Editing an antibody Fv against a DUF2442 protein

The target is a DUF2442 domain-containing protein from Bacillales, and the sequence here may be just one domain of it.

Target sequence: MRITSVIPTRNFKLLLVFDMQEYRIVDIRKFLKDDSGLLAEVRDDLELFLQVTLDDIAGTVCWPNGVDFEPALLYQECMDVDFP

The site is mostly loop. One stretch holds D55, D56, I57 and A58, and another runs from C62 through P64, N65 and G66 to D68, F69 and E70, with helix residues L38, L39 and Q51 alongside. It is an acidic surface with nonpolar patches. The binder is an Fv whose heavy chain (HC) and light chain (LC) are each numbered sequentially, without an antibody scheme.

Starting binder: VH: EVQLVESGPALVKPTQTLTLTCSFSGFSLSTGDVALSWIRQPPGKALEWLALIYSYGGKDYITYSSSLKTRLTISKDTSKSQVVLTMTNMDPVDTATYYCARSPGPNPLSRFGFDLWGRGTLVTVSS VL: QPVLTQPPSASGTPGQRVTISCSGSSSNKEIRVVSWYQQVPGTAPKLLIYGASNRPSGVPDRFSGSKSATSASLAISGLQSEDEADYYCAAKLRRDSLDLVFGGGTKLTVL

Backbone model:
Amino acid sequence: MRITSVIPTRNFKLLLVFDMQEYRIVDIRKFLKDDSGLLAEVRDDLELFLQVTLDDIAGTVCWPNGVDFEPALLYQECMDVDFP
Amino acid sequence: EVQLVESGPALVKPTQTLTLTCSFSGFSLSTGDVALSWIRQPPGKALEWLALIYSYGGKDYITYSSSLKTRLTISKDTSKSQVVLTMTNMDPVDTATYYCARSPGPNPLSRFGFDLWGRGTLVTVSS
Amino acid sequence: QPVLTQPPSASGTPGQRVTISCSGSSSNKEIRVVSWYQQVPGTAPKLLIYGASNRPSGVPDRFSGSKSATSASLAISGLQSEDEADYYCAAKLRRDSLDLVFGGGTKLTVL
Repeated sequence: MRITSVIPTRNFKLLLVFDMQEYRIVDIRKFLKDDSGLLAEVRDDLELFLQVTLDDIAGTVCWPNGVDFEPALLYQECMDVDFP
Repeated sequence: EVQLVESGPALVKPTQTLTLTCSFSGFSLSTGDVALSWIRQPPGKALEWLALIYSYGGKDYITYSSSLKTRLTISKDTSKSQVVLTMTNMDPVDTATYYCARSPGPNPLSRFGFDLWGRGTLVTVSS
Repeated sequence: QPVLTQPPSASGTPGQRVTISCSGSSSNKEIRVVSWYQQVPGTAPKLLIYGASNRPSGVPDRFSGSKSATSASLAISGLQSEDEADYYCAAKLRRDSLDLVFGGGTKLTVL
């Protein structure tokens, strides 16, 4: 399972495309609500959050502070969104 | 020519502070394309990563090994093309060859590995 | 502190295929961002494999890498005497820190 596209929003959501052309929305504030340290920086700092990039070698998203996630964990936490 | 060169004292007494300098040429840290790390290797033992610095979006990102973070400080001097590591309270177990190494950005530890290494500098900690 | 385990030694004769394993713990955490390094004694390490299976420019295609959930493997086909060296894997084991962990190293002897 691989993430092939990411778009962050200003309200801490990620729009994700997975390798079967499945689209998901993840609420990062909810996903990381009980976390601390580097994970809390991603949850709480909008400037850092918006700098998310796709690591196309690992097939996942990452932030400049080094945080990344297993794609299956993000897939399990998303809302399913139909696109035309 | 792309190069990394480590410099610092060959001998340090226990409890002293070690300062190591990595001089780099042929690339820039200011564009976010690469990061620099310090990695050490005690004689006959495994490699151990110590610290990383890189610049992205006008901001410096610094990460330390969790086990050594209270003893380490890394900084850069862009005007001199140098990165400096300071390690406090040296002990004989810290005797090692210290390497400066480069990795690609923007998340260098997640993507690309260390594609350029200096020759290393041996630091012996002995009374 | 997480550990990457490698066999302390491996050997082969010229022309053979040799594999070197790199294993994380049996916990639920996966190894990520696997890279492999060759170190000739007295020299700095050289990158052989990044992203578990990618070769940088200049590394012969007889070097290959693979990965499962908790382990990685470096394979050297067509073994040559110049392949005699120490080999290290490195991986990221925790998602909540940037700590890169090196394996203990494997001394490869070419008989």

Binder residues carry HC or LC, and residues with no chain label belong to the target. Each candidate is built on and compared with the best design so far, called the reference. All structures and binding effects here are computed, and none is measured.

1. Predicted binding verdict for HC S55Y/G57D: steady. Neither CDR-H2 position has a stable target contact beforehand, and HC Y55 still has none. HC D57 now hydrogen bonds to Q51, a natural pairing of carboxylate and amide, but the candidate is no further ahead for it. The starting design remains the reference.

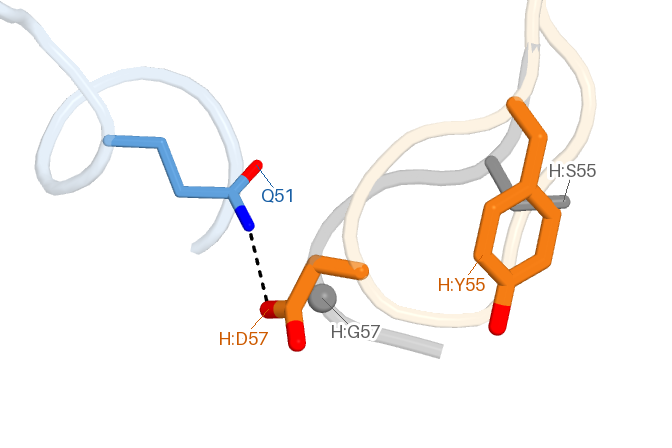
HC S55Y/G57D with target Q51, with old side chains in gray, new ones in orange and target residues in blue. Dashes in these pictures mark polar contacts in a single prediction; a bond that most other predictions lack is treated as absent in the text.

2. Consider HC T31S/N107S with LC A52S, which tends to leave predicted binding alone. HC 31 and LC 52 make no lasting contact either way. In CDR-H3, HC N107 rests against C62, whereas the smaller serine only grazes D55 and C62. The HC Y54 hydrogen bond to the P64 backbone and the HC R111 salt bridge to D56 also disappear, at no evident net cost. These edits are not kept.

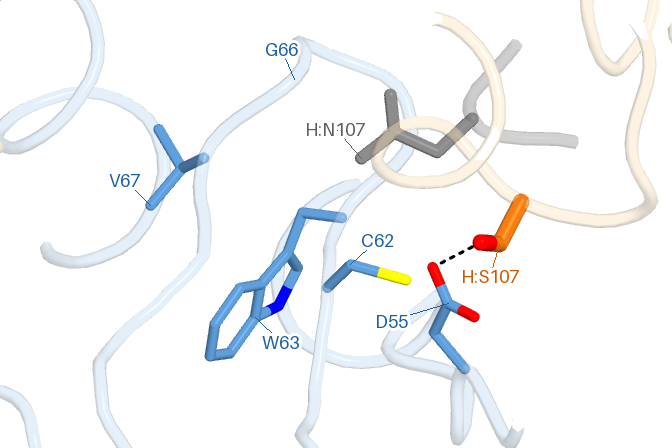
HC N107S beside target D55, C62 and W63.

3. Computationally, the binder carrying HC G57D/N107S binds comparably to the reference. HC D57 again finds Q51, and HC S107 again trades packing on C62 for a light touch. Nearby, HC L109 settles against G66. The small gains and losses may simply cancel, and the reference stays.

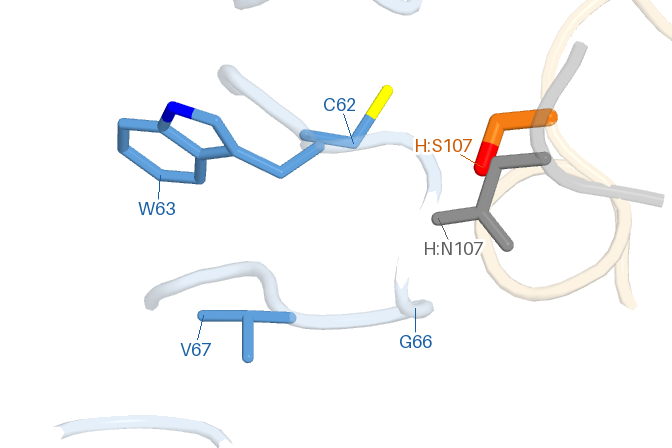
HC N107S near target C62, W63 and G66.

4. With HC N107D/F112L and LC Y50E, the predicted hold on the target loosens. In the reference, HC N107 contacts C62, while HC F112 and the framework residue LC Y50 both lie against I57. The candidate has no reliable pose, so its contacts are unknown. Adding carboxylates near an acidic surface is a plausible problem, as is removing the rings around I57, but the edits cannot be separated. All are dropped.

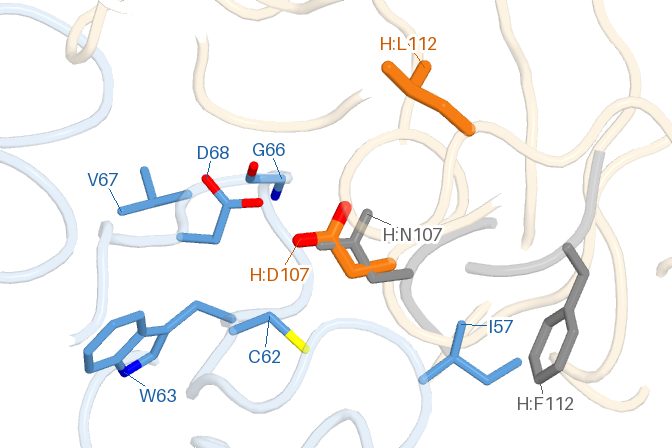
HC N107D/F112L with target I57, C62 and D68.

5. If the binder is given LC R32Y/L98S, it is expected to bind worse. LC R32 in CDR-L1 forms a salt bridge with D68, and LC L98 in CDR-L3 covers G66. Tyrosine cannot supply that charge, and serine offers little surface to lay over a glycine. Either loss could matter, though the model cannot place this candidate with confidence. The reference is unchanged.

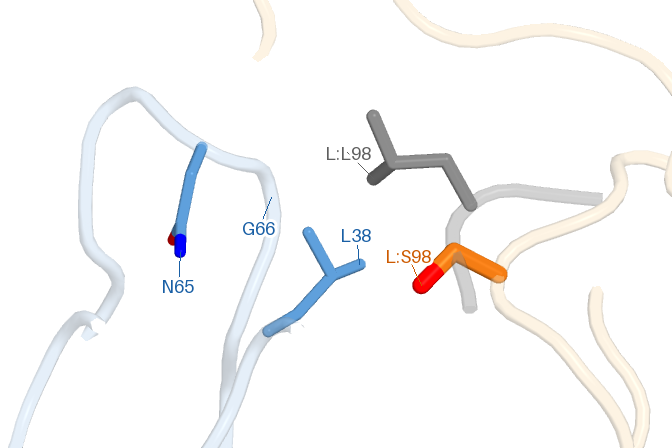
LC L98S drawn in the reference pose, near target L38, N65 and G66.

6. Predicted binding verdict for HC S55Y/N107S with LC D99E: improved. Neither HC 55 nor LC 99 holds a contact before or after, but the whole pose shifts. HC S107 now skims T53, L54, D55 and C62, HC L109 packs against C62, and LC R95 gains a backbone-to-backbone hydrogen bond with D68. The HC R111 salt bridge to D56 goes. The benefit seems to come from how the binder sits, and no single edit can claim it. This becomes the reference, with all three edits carried forward.

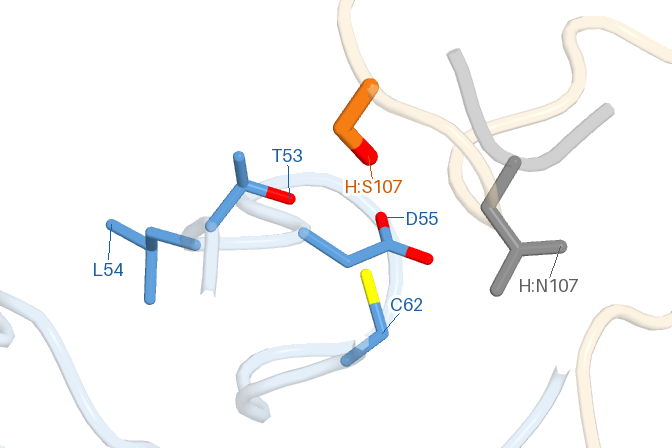
HC N107S with target T53, L54, D55 and C62, the earlier binder overlaid on this candidate's pose.

7. Consider LC K92H/D96M, which makes predicted binding much worse. In CDR-L3, LC K92 both hydrogen bonds to the G66 backbone and pairs with D68, while LC D96 sits against L39. Histidine is shorter than lysine and mostly neutral, so it probably cannot do both jobs. Methionine looks reasonable beside a leucine, but with no dependable pose its share of the result is unknown. Neither edit is kept.

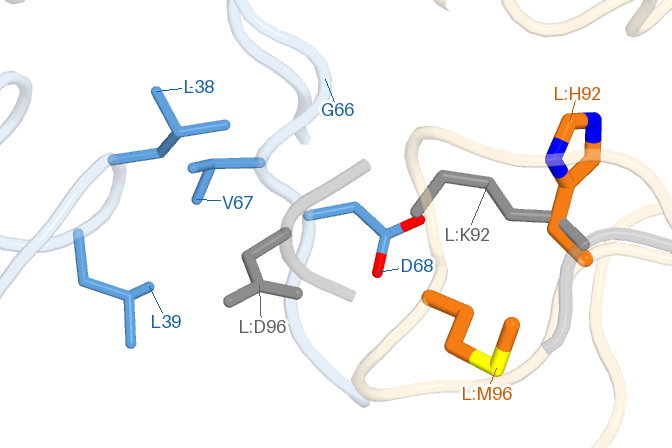
LC K92H/D96M drawn in the reference pose, with target L39, G66 and D68.

8. Computationally, the binder carrying HC Y56R and LC R95F compares very unfavorably with the reference, and no clear pose emerges. HC Y56 had spanned Q51 and P64, and LC R95 had lain along D68 and F69 while bonding to D68 through its backbone. A flexible arginine may be a poor substitute for a flat ring against proline, and phenylalanine removes a positive charge from an acidic neighborhood. Both edits are discarded.

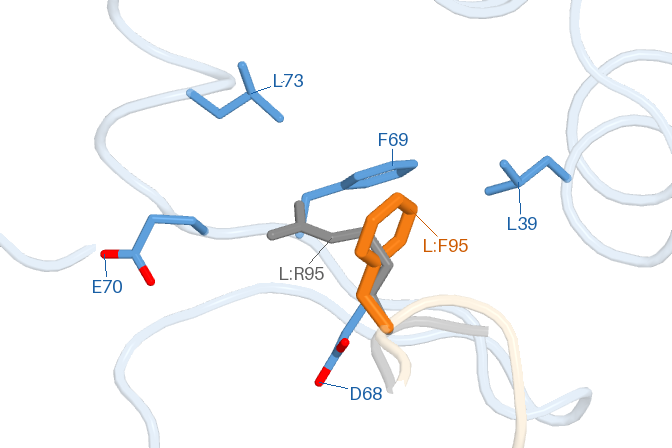
LC R95F near target D68, F69 and E70.

9. With HC Y56K/Y61V and LC S97P, the modelled hold loosens sharply. The reference uses HC Y56 against Q51 and P64, HC Y61 against P64 and N65, and the LC S97 backbone to hydrogen bond with G66. The edits strip aromatic cover from P64, and proline, which is rigid and has no backbone NH, could disturb CDR-L3. These remain inferences, since the candidate cannot be positioned reliably. The reference stands.

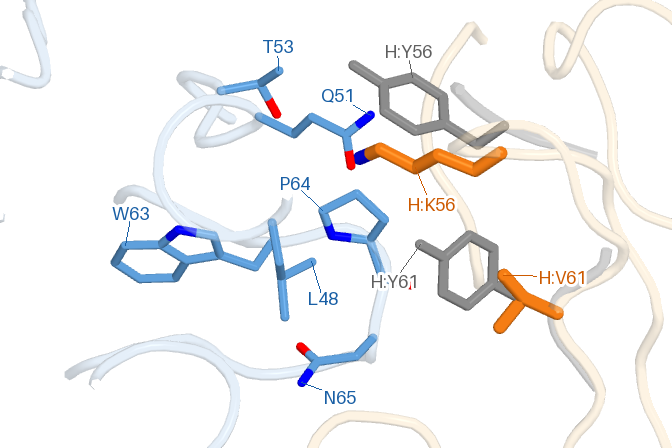
HC Y56K/Y61V drawn in the reference pose, around target Q51, P64 and N65.

10. If the binder is given HC Y56R and LC L98Y, it will likely bind worse, according to the model. LC L98 packed on G66, and the tyrosine extends that contact to P64 and N65 while hydrogen bonding to the W63 and G66 backbones. However, HC R56 keeps only P64 and lets go of Q51. HC Y54 also loses its bond to P64, and HC L109 leaves C62. The damage around CDR-H2 may outweigh the richer LC contacts, and neither edit goes forward.

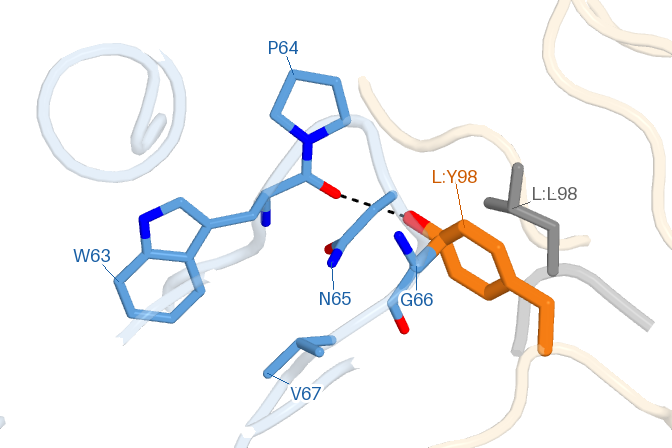
LC L98Y with target W63, P64, N65 and G66.

11. Predicted binding verdict for HC G57D/P104F: improved. HC G57 only brushed Q51, and the aspartate hydrogen bonds to it. HC 104 has no stable contact as proline or phenylalanine. Since the same Q51 bond appears without a net gain in candidates 1 and 3, it is not a full explanation, and the changed background or an indirect effect on CDR-H3 may contribute. Both edits enter the new reference.

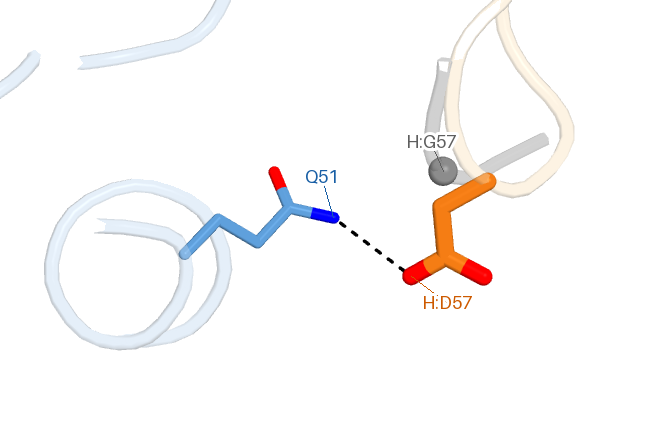
HC G57D next to target Q51.

12. Consider HC Y54L with LC D96T, a pair predicted to weaken binding greatly. HC Y54 both packs on P64 and hydrogen bonds to its backbone, and leucine has neither the ring nor the hydroxyl. LC D96 again gives up its place against L39. No trustworthy pose is available to apportion blame, and LC 96 is a suspect too, having also changed in candidate 7. The reference stays.

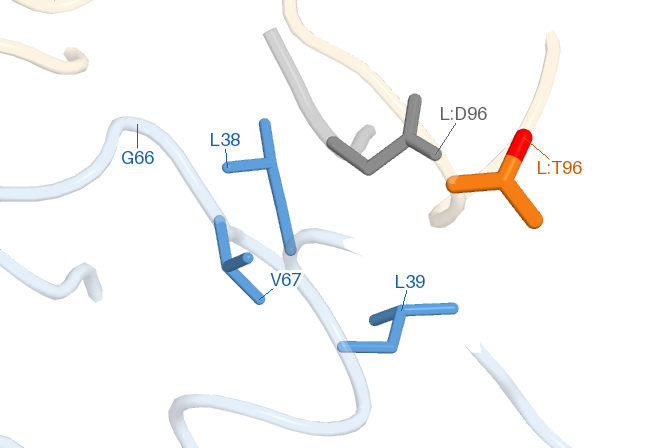
LC D96T near target L38, L39 and G66.

13. Computationally, the binder carrying HC Y61V and LC S97T binds less well than the reference. HC V61 loses the tyrosine's contact with P64 and N65, presumably because it is too short, while LC 97 just grazes G66 as either residue. Elsewhere LC L98 leaves N65. There are apparent compensations: LC K67 pairs with E70, LC K92 packs on D68, and LC E30 no longer crowds the like-charged E70. They are not enough, and the edits are dropped.

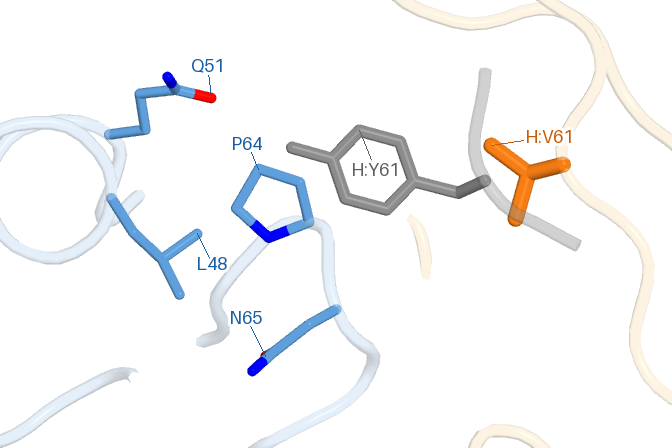
HC Y61V near target Q51, P64 and N65.

14. With HC D57Y and LC G51L/S97M, the predicted hold weakens. HC Y57 replaces the hydrogen bond to Q51 with packing, and HC Y56 loses its own contact there, possibly displaced by the new ring. LC L51 in CDR-L2 turns a faint touch on I57 into packing, and LC 97 moves from brushing G66 to brushing L38. HC P108 also meets P64, and LC R32 meets E70. The extra bulk brings no net benefit, so the reference is retained.

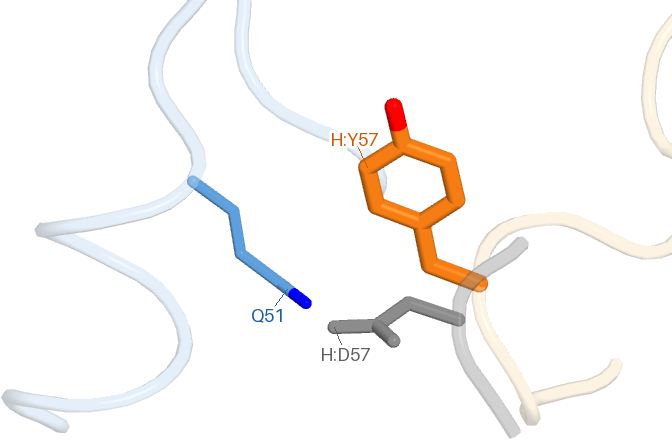
HC D57Y next to target Q51.

15. If the binder is given HC F112A and LC A52S, it is expected to bind better. HC F112 has by now lost its original contact with I57, and neither position engages the target steadily before or after. The changes show up elsewhere in CDR-H3: HC P106 packs on D55 and I57, HC S107 packs on C62, and HC L109 leaves D55. Removing an idle ring may let the loop reseat, although the edits are not tested separately. Both are kept.

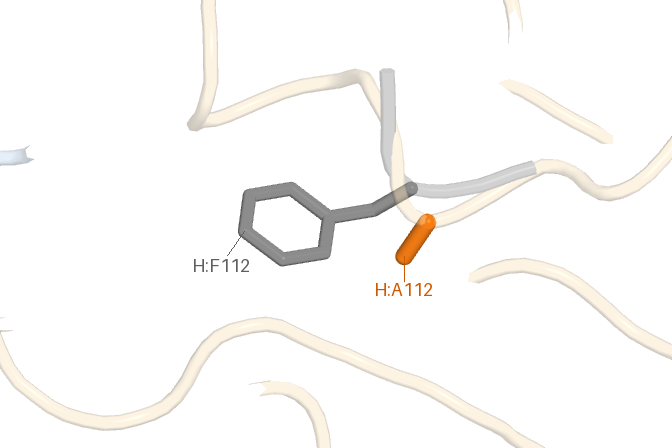
HC F112A, with no target residue close enough to be drawn.

Candidate 15 is the best design overall, carrying HC S55Y/G57D/P104F/N107S/F112A and LC A52S/D99E. It is predicted to bind far better than the start, with moderate confidence in the modelled interface.

Final binder: VH: EVQLVESGPALVKPTQTLTLTCSFSGFSLSTGDVALSWIRQPPGKALEWLALIYYYDGKDYITYSSSLKTRLTISKDTSKSQVVLTMTNMDPVDTATYYCARSFGPSPLSRAGFDLWGRGTLVTVSS VL: QPVLTQPPSASGTPGQRVTISCSGSSSNKEIRVVSWYQQVPGTAPKLLIYGSSNRPSGVPDRFSGSKSATSASLAISGLQSEDEADYYCAAKLRRDSLELVFGGGTKLTVL

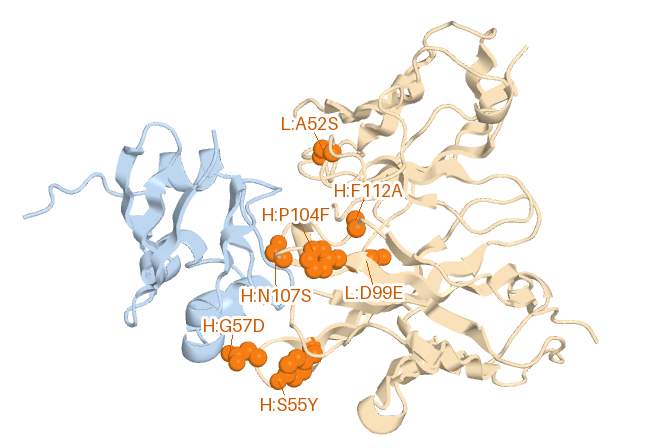
The final complex, with the target in pale blue, the binder in pale orange and side chains that differ from the start as orange spheres.

The predictions favor aromatic cover around P64, supplied by HC Y54, Y56 and Y61, with a small hydrogen-bonding partner for Q51 at HC 57. Around D68 they favor long, positive side chains: LC R32 pairs with D68 and E70, LC K92 with D68 and the G66 backbone, and LC R95 lies along D68 and F69. LC L98 covers N65 and G66, and LC D96 rests on L39. In CDR-H3, compact residues fit closely, with HC S107 and S110 hydrogen bonding to D55, HC P106 and P108 packing on I57 and C62 respectively, and HC L109 against A58 and D68.

They disfavor candidates that swap the tyrosines around P64 for aliphatic or basic residues, remove the positive charges around D68, or add acids at HC 107 and LC 50. Extra contacts from bulkier side chains do not ensure a predicted gain, while positions with no direct contact are worth exploring. Because every candidate combines edits, these preferences are firmer for regions than for individual residues.